# Antibody Fv variants against a VOC domain-containing protein

The target is a VOC domain-containing protein from Gammaproteobacteria.

Target sequence: MQFDHIGLVVPDLASGEAYCREVLGLTRFSVAVEDPLQKVWVQFVHDEGGLCYELVAPATEDSPVTQVLKTRRNVINHLAYRVPCLAESAARLRDQRHLPLGPSQPAIAFGGAHVQFFLSPLGHIVELIEAPTA

Starting Fv, numbered sequentially along each chain: VH: QVQLVQSGAEVKKPGASVKVSCKASGYNIKYYFINWVRQATGQGLEWMGWILPYNGKTGYAQKFQGRVTMTRNTSISTAYMELSSLRSEDTAVYYCARPPEGKPGLPLAYWGQGTTVTVSS VL: QSVLTQPPSVSAAPGQKVTISCSGSSSNVGRYFVSWYQQLPGTAPKLLIYDNNQRLSGIPDRFSGSKSGTSATLGITGLQTGDEADYYCGTAVSSLGAQLVFGGGTKLTVL

Predicted starting complex, target first:
């Protein structure tokens, strides 16, 4: 599996972008994209070394990330990895004591690629993103 | 394999409308933005707008606001672009295009073959 | 008038190197990822470079992209006659939604 991004939950993309630009000095932003399936707005930002942050803000009051903002727990929300076959990698993670946090779902923010979130035995959230190799 | 196949060439008179179709295969059209881009003969690429087929939400370039309508029918994996009140300067090749896997909104990796629309009196 | 400025034409001999610039502003190229497209005569555009400097799978490594400040550059080394085409840069002009803008295009002639 190949590392893709660190998910950061922010109250809105404008404040998240301002922090990344003004405090961290980052200059490589994607456009903001609404994902109505996941009920979030997302925006990617890269540093000079190629590290990718995914800024995630709620698009609706019932967004899954609204609770993260309310409690301020897990605002450094997840580590995401690209895998060639989600079903195989998900099975390996379950065999290694990862708990699925839900079923796999298409993510419009990733062009419809299927994603699935897990709670690791170390206590952090892992996201798998299906990315078949050519 | 991902393919975008567009409807055939159209000849229209000024003031008419044209509707170009873009049939997707090899993926689920619901989950990818479809962009429309046009190119007049000897000119550059001009972005017209996007549609998200999942919910039909659109974003149009300001130049086309009020004249363009983008729609879809997900049951037949087809997106549409309709341009009304045609003028001679609307003569162009019209393309549909889709982002690559795993990228939101930009860039445009898969393109239809193009549809030539000629507006002449 | 294009928001992104490219030279209208460039030329070089086979085997040589050429660069194509894309000049924007702090509100577009200086902020958002740049992509590069090749359009061979009579064909649809083809994506070469995305995210400023990432080659799409299958694109030869003699194509490269970079960005500095408000300017992006496509580099092509080892020119071949088959590289003769129009080249476009593209980027965003808004943080909400995918509002794309293209440069005016550069015609590459291989002499």
């Amino acid at each position: 599996m190949q590392f893709d991004h660190i998910g950061l939950v922010v109250p809105d993309l404008a404040s998240g972008e301002a922090y990344c630009r003004e405090v961290l000095g980052l200059t490589r932003f994607s456009v903001a994209v609404e994902d109505p399936l996941q009920k979030v707005w997302v925006q990617f930002v890269h540093d000079e070394g190629g590290l990718c942050y995914e800024l995630v803000a709620p698009a609706t009051e019932d967004s899954p990330v609204t609770q993260v903002l309310k409690t301020r727990r897990n605002v450094i929300n997840h580590l995401a990895y690209r895998v060639p076959c989600l079903a195989e990698s998900a099975a390996r993670l379950r065999d290694q004591r990862h708990l699925p946090l839900g079923p796999s779902q298409p993510a419009i923010a990733f062009g419809g690629a299927h994603v699935q979130f897990f709670l690791s035995p170390l206590g952090h959230i892992v996201e798998l993103i299906e990315a078949p190799t050519a | 394999q991902v393919q975008l196949v567009q409807s055939g060439a159209e000849v229209k008179k000024p003031g008419a409308s044209v509707k170009v179709s873009c049939k997707a295969s090899g993926y689920n059209i619901k989950y990818y933005f479809i962009n429309w881009v046009r190119q007049a003969t000897g000119q550059g690429l001009e972005w017209m707008g996007w549609i998200l087929p999942y919910n039909g939400k659109t974003g149009y370039a300001q130049k086309f606001q009020g004249r363009v309508t983008m729609t879809r029918n997900t049951s037949i994996s087809t997106a549409y672009m309709e341009l009304s009140s045609l003028r001679s300067e609307d003569t162009a090749v019209y393309y549909c295009a889709r982002p690559p896997e795993g990228k939101p909104g930009l860039p445009l990796a898969y393109w239809g073959q193009g549809t030539t629309v000629t507006v002449s009196s | 008038q294009s928001v992104l400025t490219q030279p209208p034409s460039v030329s070089a001999a086979p085997g040589q190197k050429v660069t194509i610039s894309c000049s924007g502003s702090s509100s577009n190229v200086g902020r958002y990822f740049v992509s590069w497209y090749q359009q061979l005569p009579g064909t649809a555009p083809k994506l070469l470079i995305y995210d400023n400097n990432q080659r799409l799978s299958g694109i030869p490594d003699r194509f490269s992209g970079s960005k500095s400040g408000t300017s992006a550059t496509l580099g092509i080394t080892g020119l071949q006659t088959g590289d003769e085409a129009d080249y476009y840069c593209g980027t965003a002009v808004s943080s909400l939604g995918a509002q794309l803008v293209f440069g005016g295009g550069t015609k590459l002639t291989v002499l």

All structures and binding outcomes reported here are computed predictions, not measurements.

## 1. Heavy Asn55 and Pro104

The variant changing heavy asparagine 55 to valine and heavy proline 104 to serine is predicted to bind less strongly than the start, which remains the current lead. Asn55 originally grazes target Pro36, while Pro104 rests against target Val33, Phe44 and Ala109. The variant cannot be placed reliably, and neither change can be blamed alone.

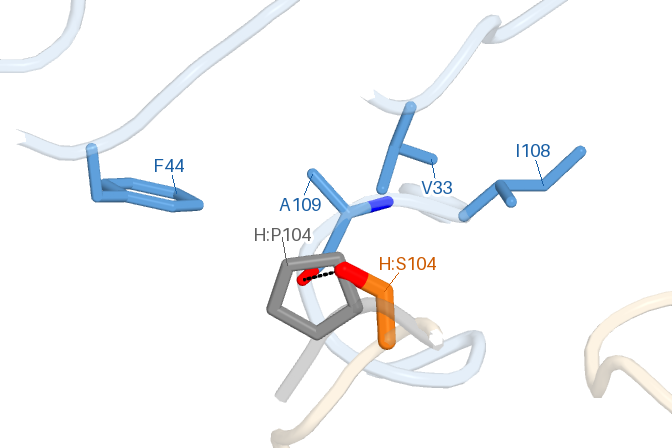
Heavy proline 104 to serine near target Val33, Phe44, Ile108 and Ala109, with the old side chain gray, the new one orange and target residues blue. Dashes in these pictures mark polar contacts in a single prediction; a bond that most other predictions lack is treated as absent in the text.

## 2. Heavy Asn55

With heavy asparagine 55 changed to tyrosine, the binder is predicted to fall far below the current lead. Asn55 makes only marginal contact with target Pro36, yet its replacement leaves the binding geometry uncertain. A large ring may fit poorly at this point in CDR-H2.

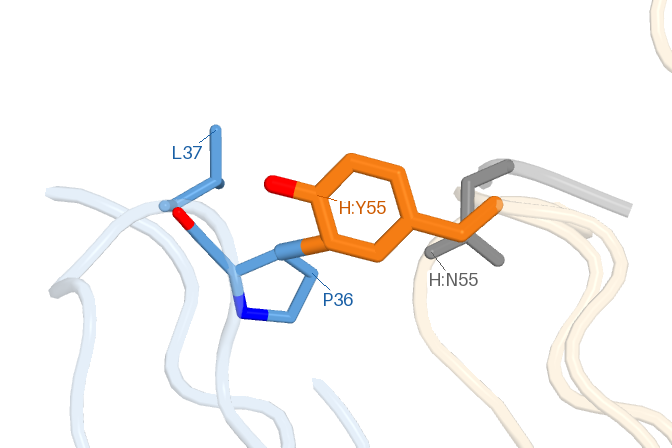
Heavy asparagine 55 to tyrosine beside target Pro36 and Leu37.

## 3. Heavy Lys103

The predicted effect of changing heavy lysine 103 to phenylalanine is a large decrease in binding. Lys103 only brushes target Ala109, and no dependable complex emerges for the variant, so the contacts do not explain the loss.

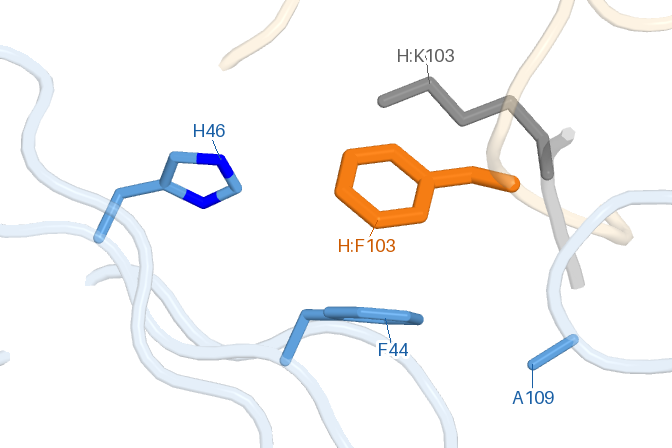
Heavy lysine 103 to phenylalanine near target Phe44, His46 and Ala109.

## 4. Light Tyr32

The light tyrosine 32 to aspartate variant is expected to bind much less strongly. In the current lead, this CDR-L1 tyrosine lies against target Phe29. A short, charged aspartate probably cannot replace that aromatic contact, although the variant's position is too uncertain to inspect.

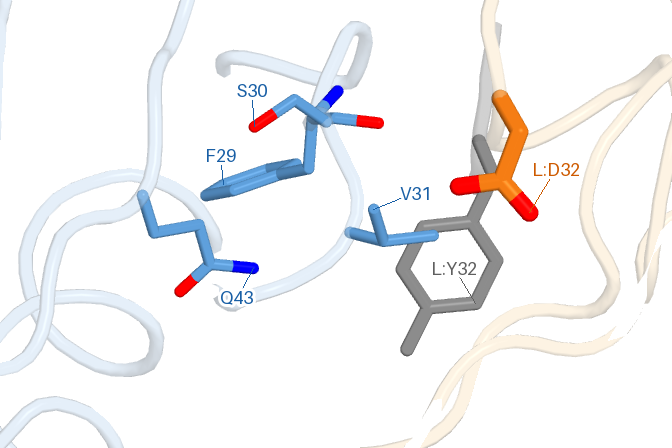
Light tyrosine 32 to aspartate with target Phe29, Ser30, Val31 and Gln43.

## 5. Heavy Pro104

With heavy proline 104 changed to glycine, the binder outperforms the current lead in predicted binding. This CDR-H3 position trades packing against target Val33, Phe44 and Ala109 for a hydrogen bond between its backbone and that of Ala109. Glycine has flexibility and an amide hydrogen that proline lacks, and either could enable the pairing. The change is carried forward.

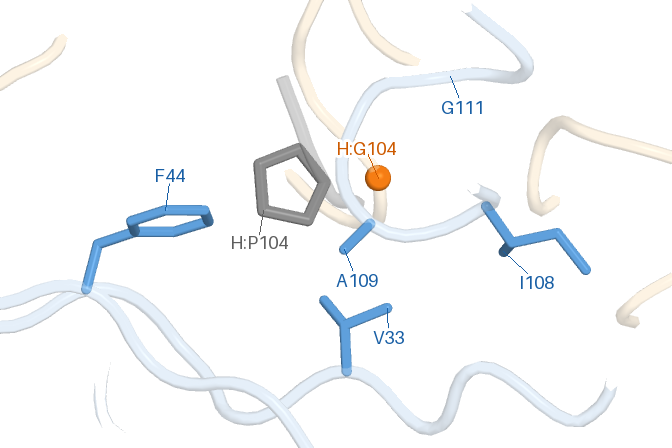
Heavy proline 104 to glycine among target Val33, Phe44, Ile108, Ala109 and Gly111.

## 6. Light Tyr32

For light tyrosine 32 to phenylalanine, computed binding decreases sharply. In the current lead, Tyr32 both contacts target Phe29 and hydrogen-bonds to target Glu17. Phenylalanine lacks the hydroxyl and gives no reliable placement. Taken with the aspartate result, this suggests that the site needs both ring and hydroxyl.

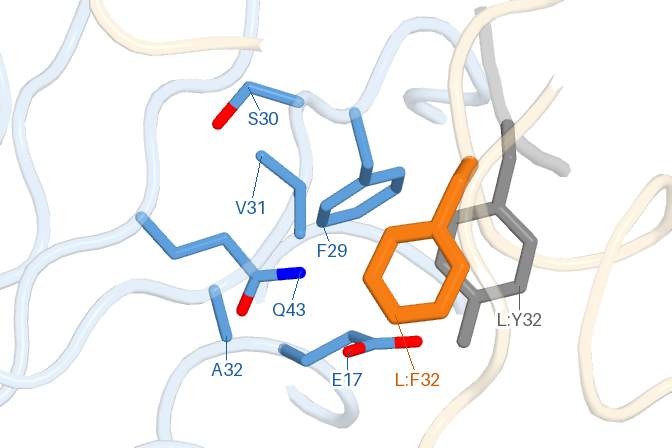
Light tyrosine 32 to phenylalanine near target Glu17, Phe29 and Gln43.

## 7. Light Asn52

The light asparagine 52 to aspartate variant is predicted to bind more strongly and becomes the current lead. A glancing contact with target Arg28 turns into a salt bridge, so the likely benefit is complementary charge without added bulk. Nearby, light Asp51 gains a backbone hydrogen bond to Arg28, while light Lys67 loses its hydrogen bond to the backbone of target Thr27.

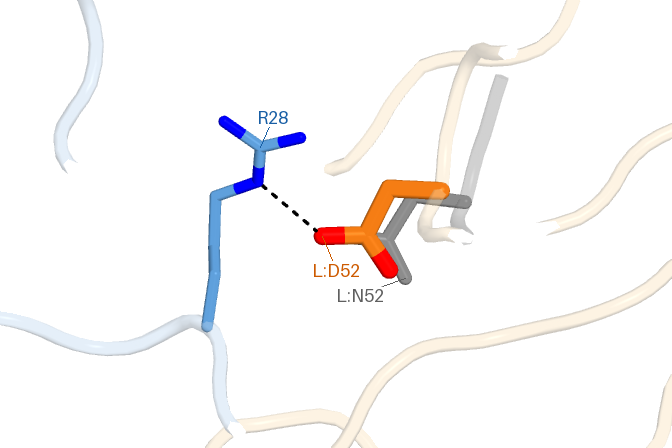
Light asparagine 52 to aspartate beside target Arg28.

## 8. Heavy Gly102 and light Phe33

With heavy glycine 102 changed to phenylalanine and light phenylalanine 33 to leucine, the binder roughly matches the current lead in predicted binding. Heavy Gly102 skims target Ala109, Phe110 and Gly111, whereas the new ring reaches target Ala113, Ala131 and Pro132. Light Leu33 preserves the contacts with target Arg28, Phe29, Ser30 and His46, including the backbone hydrogen bond to Phe29. The changes may be neutral or may offset each other, and neither is kept.

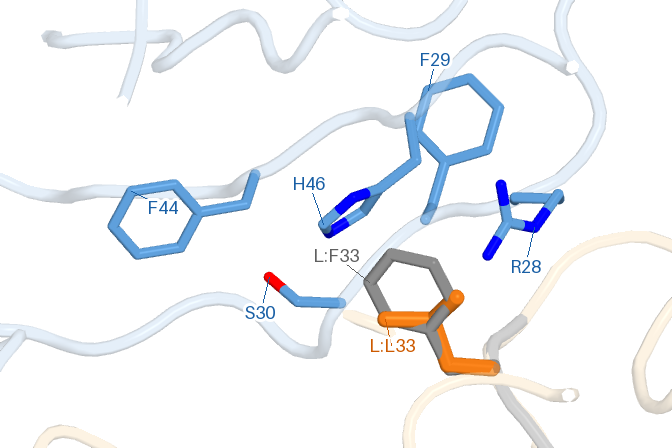
Light phenylalanine 33 to leucine with target Arg28, Phe29, Ser30 and His46.

## 9. Heavy Tyr32

Changing heavy tyrosine 32 to leucine increases predicted binding, and the change is retained. Leucine still sits against target Gly111 but gives up tyrosine's hydrogen bond to that backbone. Heavy Tyr54 also loses contact with target Ile108. These losses do not account for the gain, though they suggest that the hydrogen bond is dispensable.

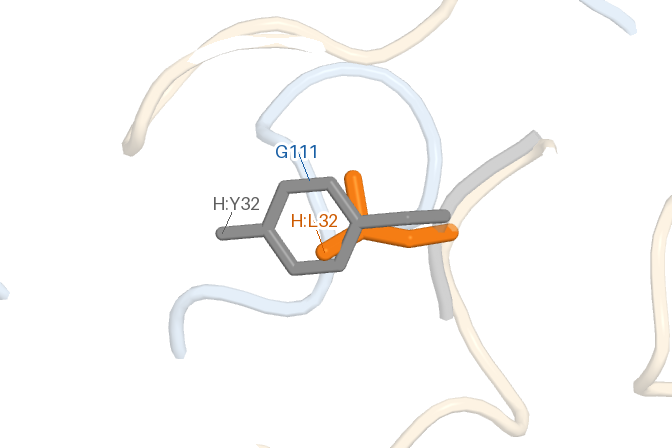
Heavy tyrosine 32 to leucine beside target Gly111.

## 10. Heavy Asn55 and light Ser94

The variant combining heavy asparagine 55 to leucine with light serine 94 to tyrosine is expected to bind far less strongly. The original residues lightly touch target Pro36 and Val31, respectively, and the new complex is poorly defined. Every design replacing heavy Asn55 has lost ground, but either change could be responsible here.

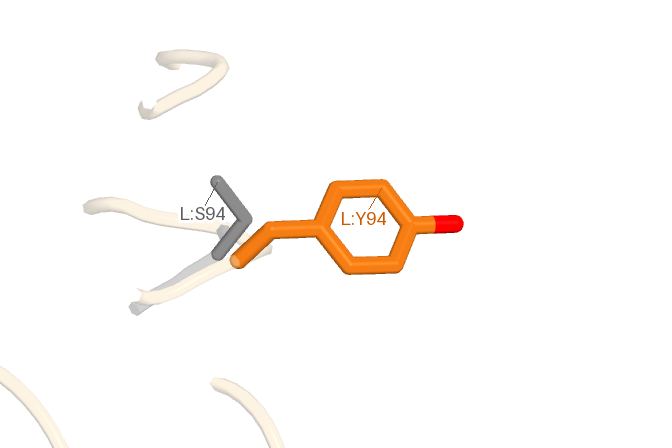
Light serine 94 to tyrosine, with no target residue near enough to be drawn.

## 11. Heavy Tyr31

With heavy tyrosine 31 changed to phenylalanine, the binder is predicted to perform about as well as the current lead. Both rings lie against target Leu37, Pro106, Ile108 and Gly112. This largely nonpolar patch appears to make little use of the hydroxyl, in contrast to the site of light Tyr32. Tyrosine stays.

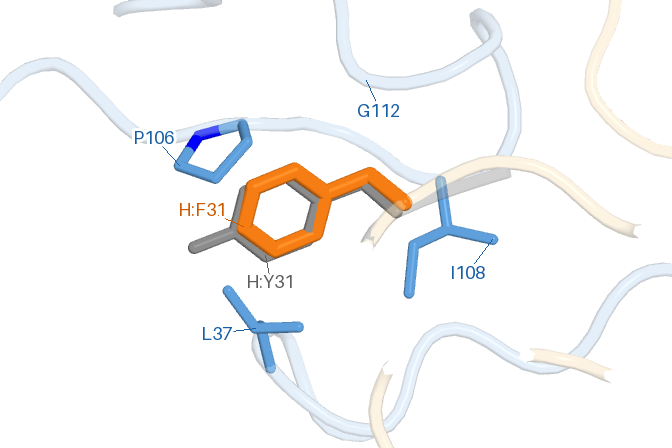
Heavy tyrosine 31 to phenylalanine among target Leu37, Pro106, Ile108 and Gly112.

## 12. Heavy Gly104 and light Phe33

For heavy glycine 104 to tyrosine together with light phenylalanine 33 to histidine, computed binding decreases. Heavy Tyr104 contacts target Val31, Val33, Phe44 and Ala109 and hydrogen-bonds to target Ser30 and the Val31 backbone, but the backbone pairing with Ala109 disappears. Light His33 gains a hydrogen bond to the backbone of target Arg28 and loses contact with target His46. Heavy Leu52 also parts from target Pro36. The new contacts apparently do not compensate for those lost, although neither change is tested alone.

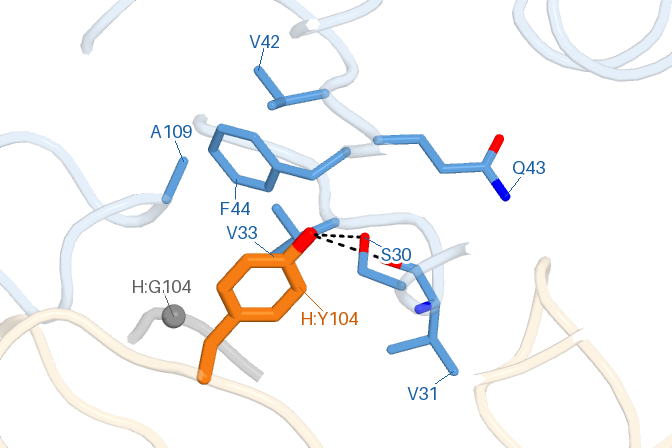
Heavy glycine 104 to tyrosine near target Ser30, Val31, Val33, Phe44 and Ala109.

## 13. Heavy Leu52 and light Ser94

The variant changing heavy leucine 52 to methionine and light serine 94 to leucine is predicted to bind much more weakly. In the current lead, heavy Leu52 nestles against target Pro36 and Ile108, and light Ser94 grazes target Val31. Disturbed packing or added bulk could be responsible, but the variant yields no trustworthy arrangement to examine.

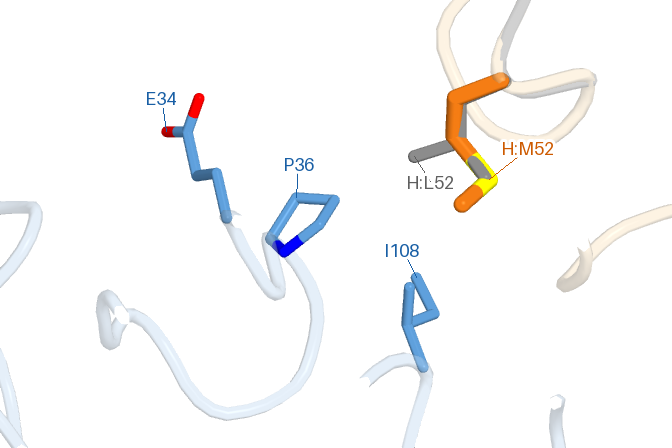
Heavy leucine 52 to methionine, superimposed on the earlier design's pose, with target Glu34, Pro36 and Ile108.

## 14. Heavy Gly102

With heavy glycine 102 changed to isoleucine, the binder underperforms the current lead in predicted binding. Isoleucine keeps faint contact with target Ala109 and Phe110 but not Gly111. Heavy Lys103 gains a salt bridge to target Asp4 and contact with target Phe44, and heavy Tyr54 again meets target Ile108. These gains leave the decline unexplained; the β-branched residue may strain CDR-H3.

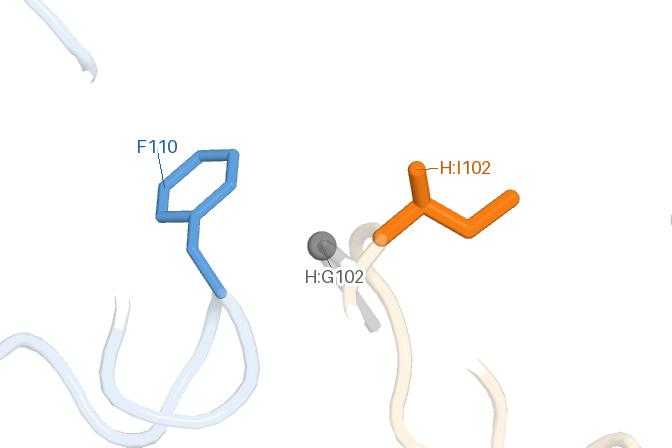
Heavy glycine 102 to isoleucine beside target Phe110.

## 15. Heavy Phe33 and light Asn53

Changing heavy phenylalanine 33 to histidine and light asparagine 53 to aspartate increases predicted binding, and both changes are kept. Heavy His33 only skims target Val33 and Ile108, where phenylalanine sat closely. Light Asp53 converts a marginal contact with target Arg28 into a salt bridge. Elsewhere, heavy Trp50 meets target Val31, light Arg31 settles against target Arg21, and light Tyr32 regains its hydrogen bond to target Glu17. The salt bridge plausibly contributes, but neither change is isolated.

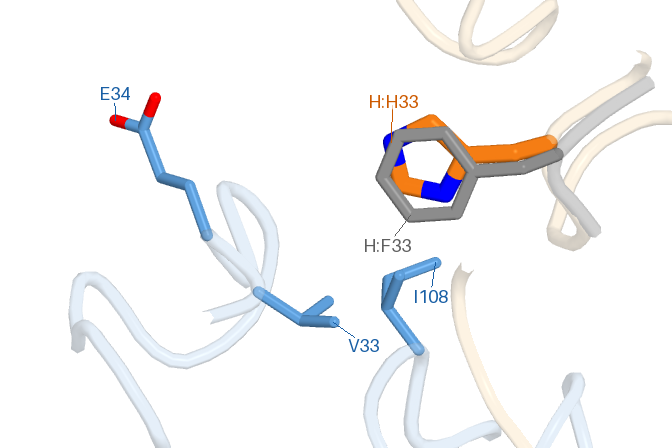
Heavy phenylalanine 33 to histidine near target Val33, Glu34 and Ile108.

## What the predictions favor

Design 15 ranks best overall, with a confidently modelled interface and predicted binding far stronger than the start. It carries heavy Leu32, His33 and Gly104 and light Asp52 and Asp53.

Final sequence: VH: QVQLVQSGAEVKKPGASVKVSCKASGYNIKYLHINWVRQATGQGLEWMGWILPYNGKTGYAQKFQGRVTMTRNTSISTAYMELSSLRSEDTAVYYCARPPEGKGGLPLAYWGQGTTVTVSS VL: QSVLTQPPSVSAAPGQKVTISCSGSSSNVGRYFVSWYQQLPGTAPKLLIYDDDQRLSGIPDRFSGSKSGTSATLGITGLQTGDEADYYCGTAVSSLGAQLVFGGGTKLTVL

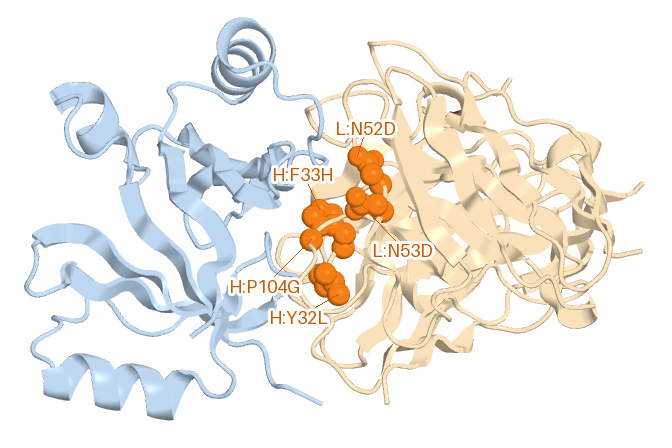
The final complex, with the target pale blue, the binder pale orange and side chains that differ from the start as orange spheres.

On the light chain, the predictions favor acidic residues at 52 and 53 facing target Arg28, and tyrosine at 32 to engage target Phe29 and Glu17. Light Arg31 adds a salt bridge to Glu17, and a hydrophobic residue at 33 covers target Arg28 to Ser30 and His46.

On the heavy chain, they favor glycine at 104 and lysine at 103, whose backbones pair with target Ala109 and Gly111, respectively. An aromatic ring at 31, leucine at 32 and the retained Leu52 and Tyr54 cover the largely nonpolar target loops around Pro36, Ile108 and Gly111, while heavy Lys57 pairs with target Glu34.

The predictions disfavor removing the ring or hydroxyl of light Tyr32 and, on the heavy chain, tyrosine at 55, isoleucine at 102 or phenylalanine at 103. Larger residues at light 94 and heavy 104 are also suspect, though only from paired changes. Overall, they reward complementary charge and backbone pairing more than extra contacts from bulkier side chains.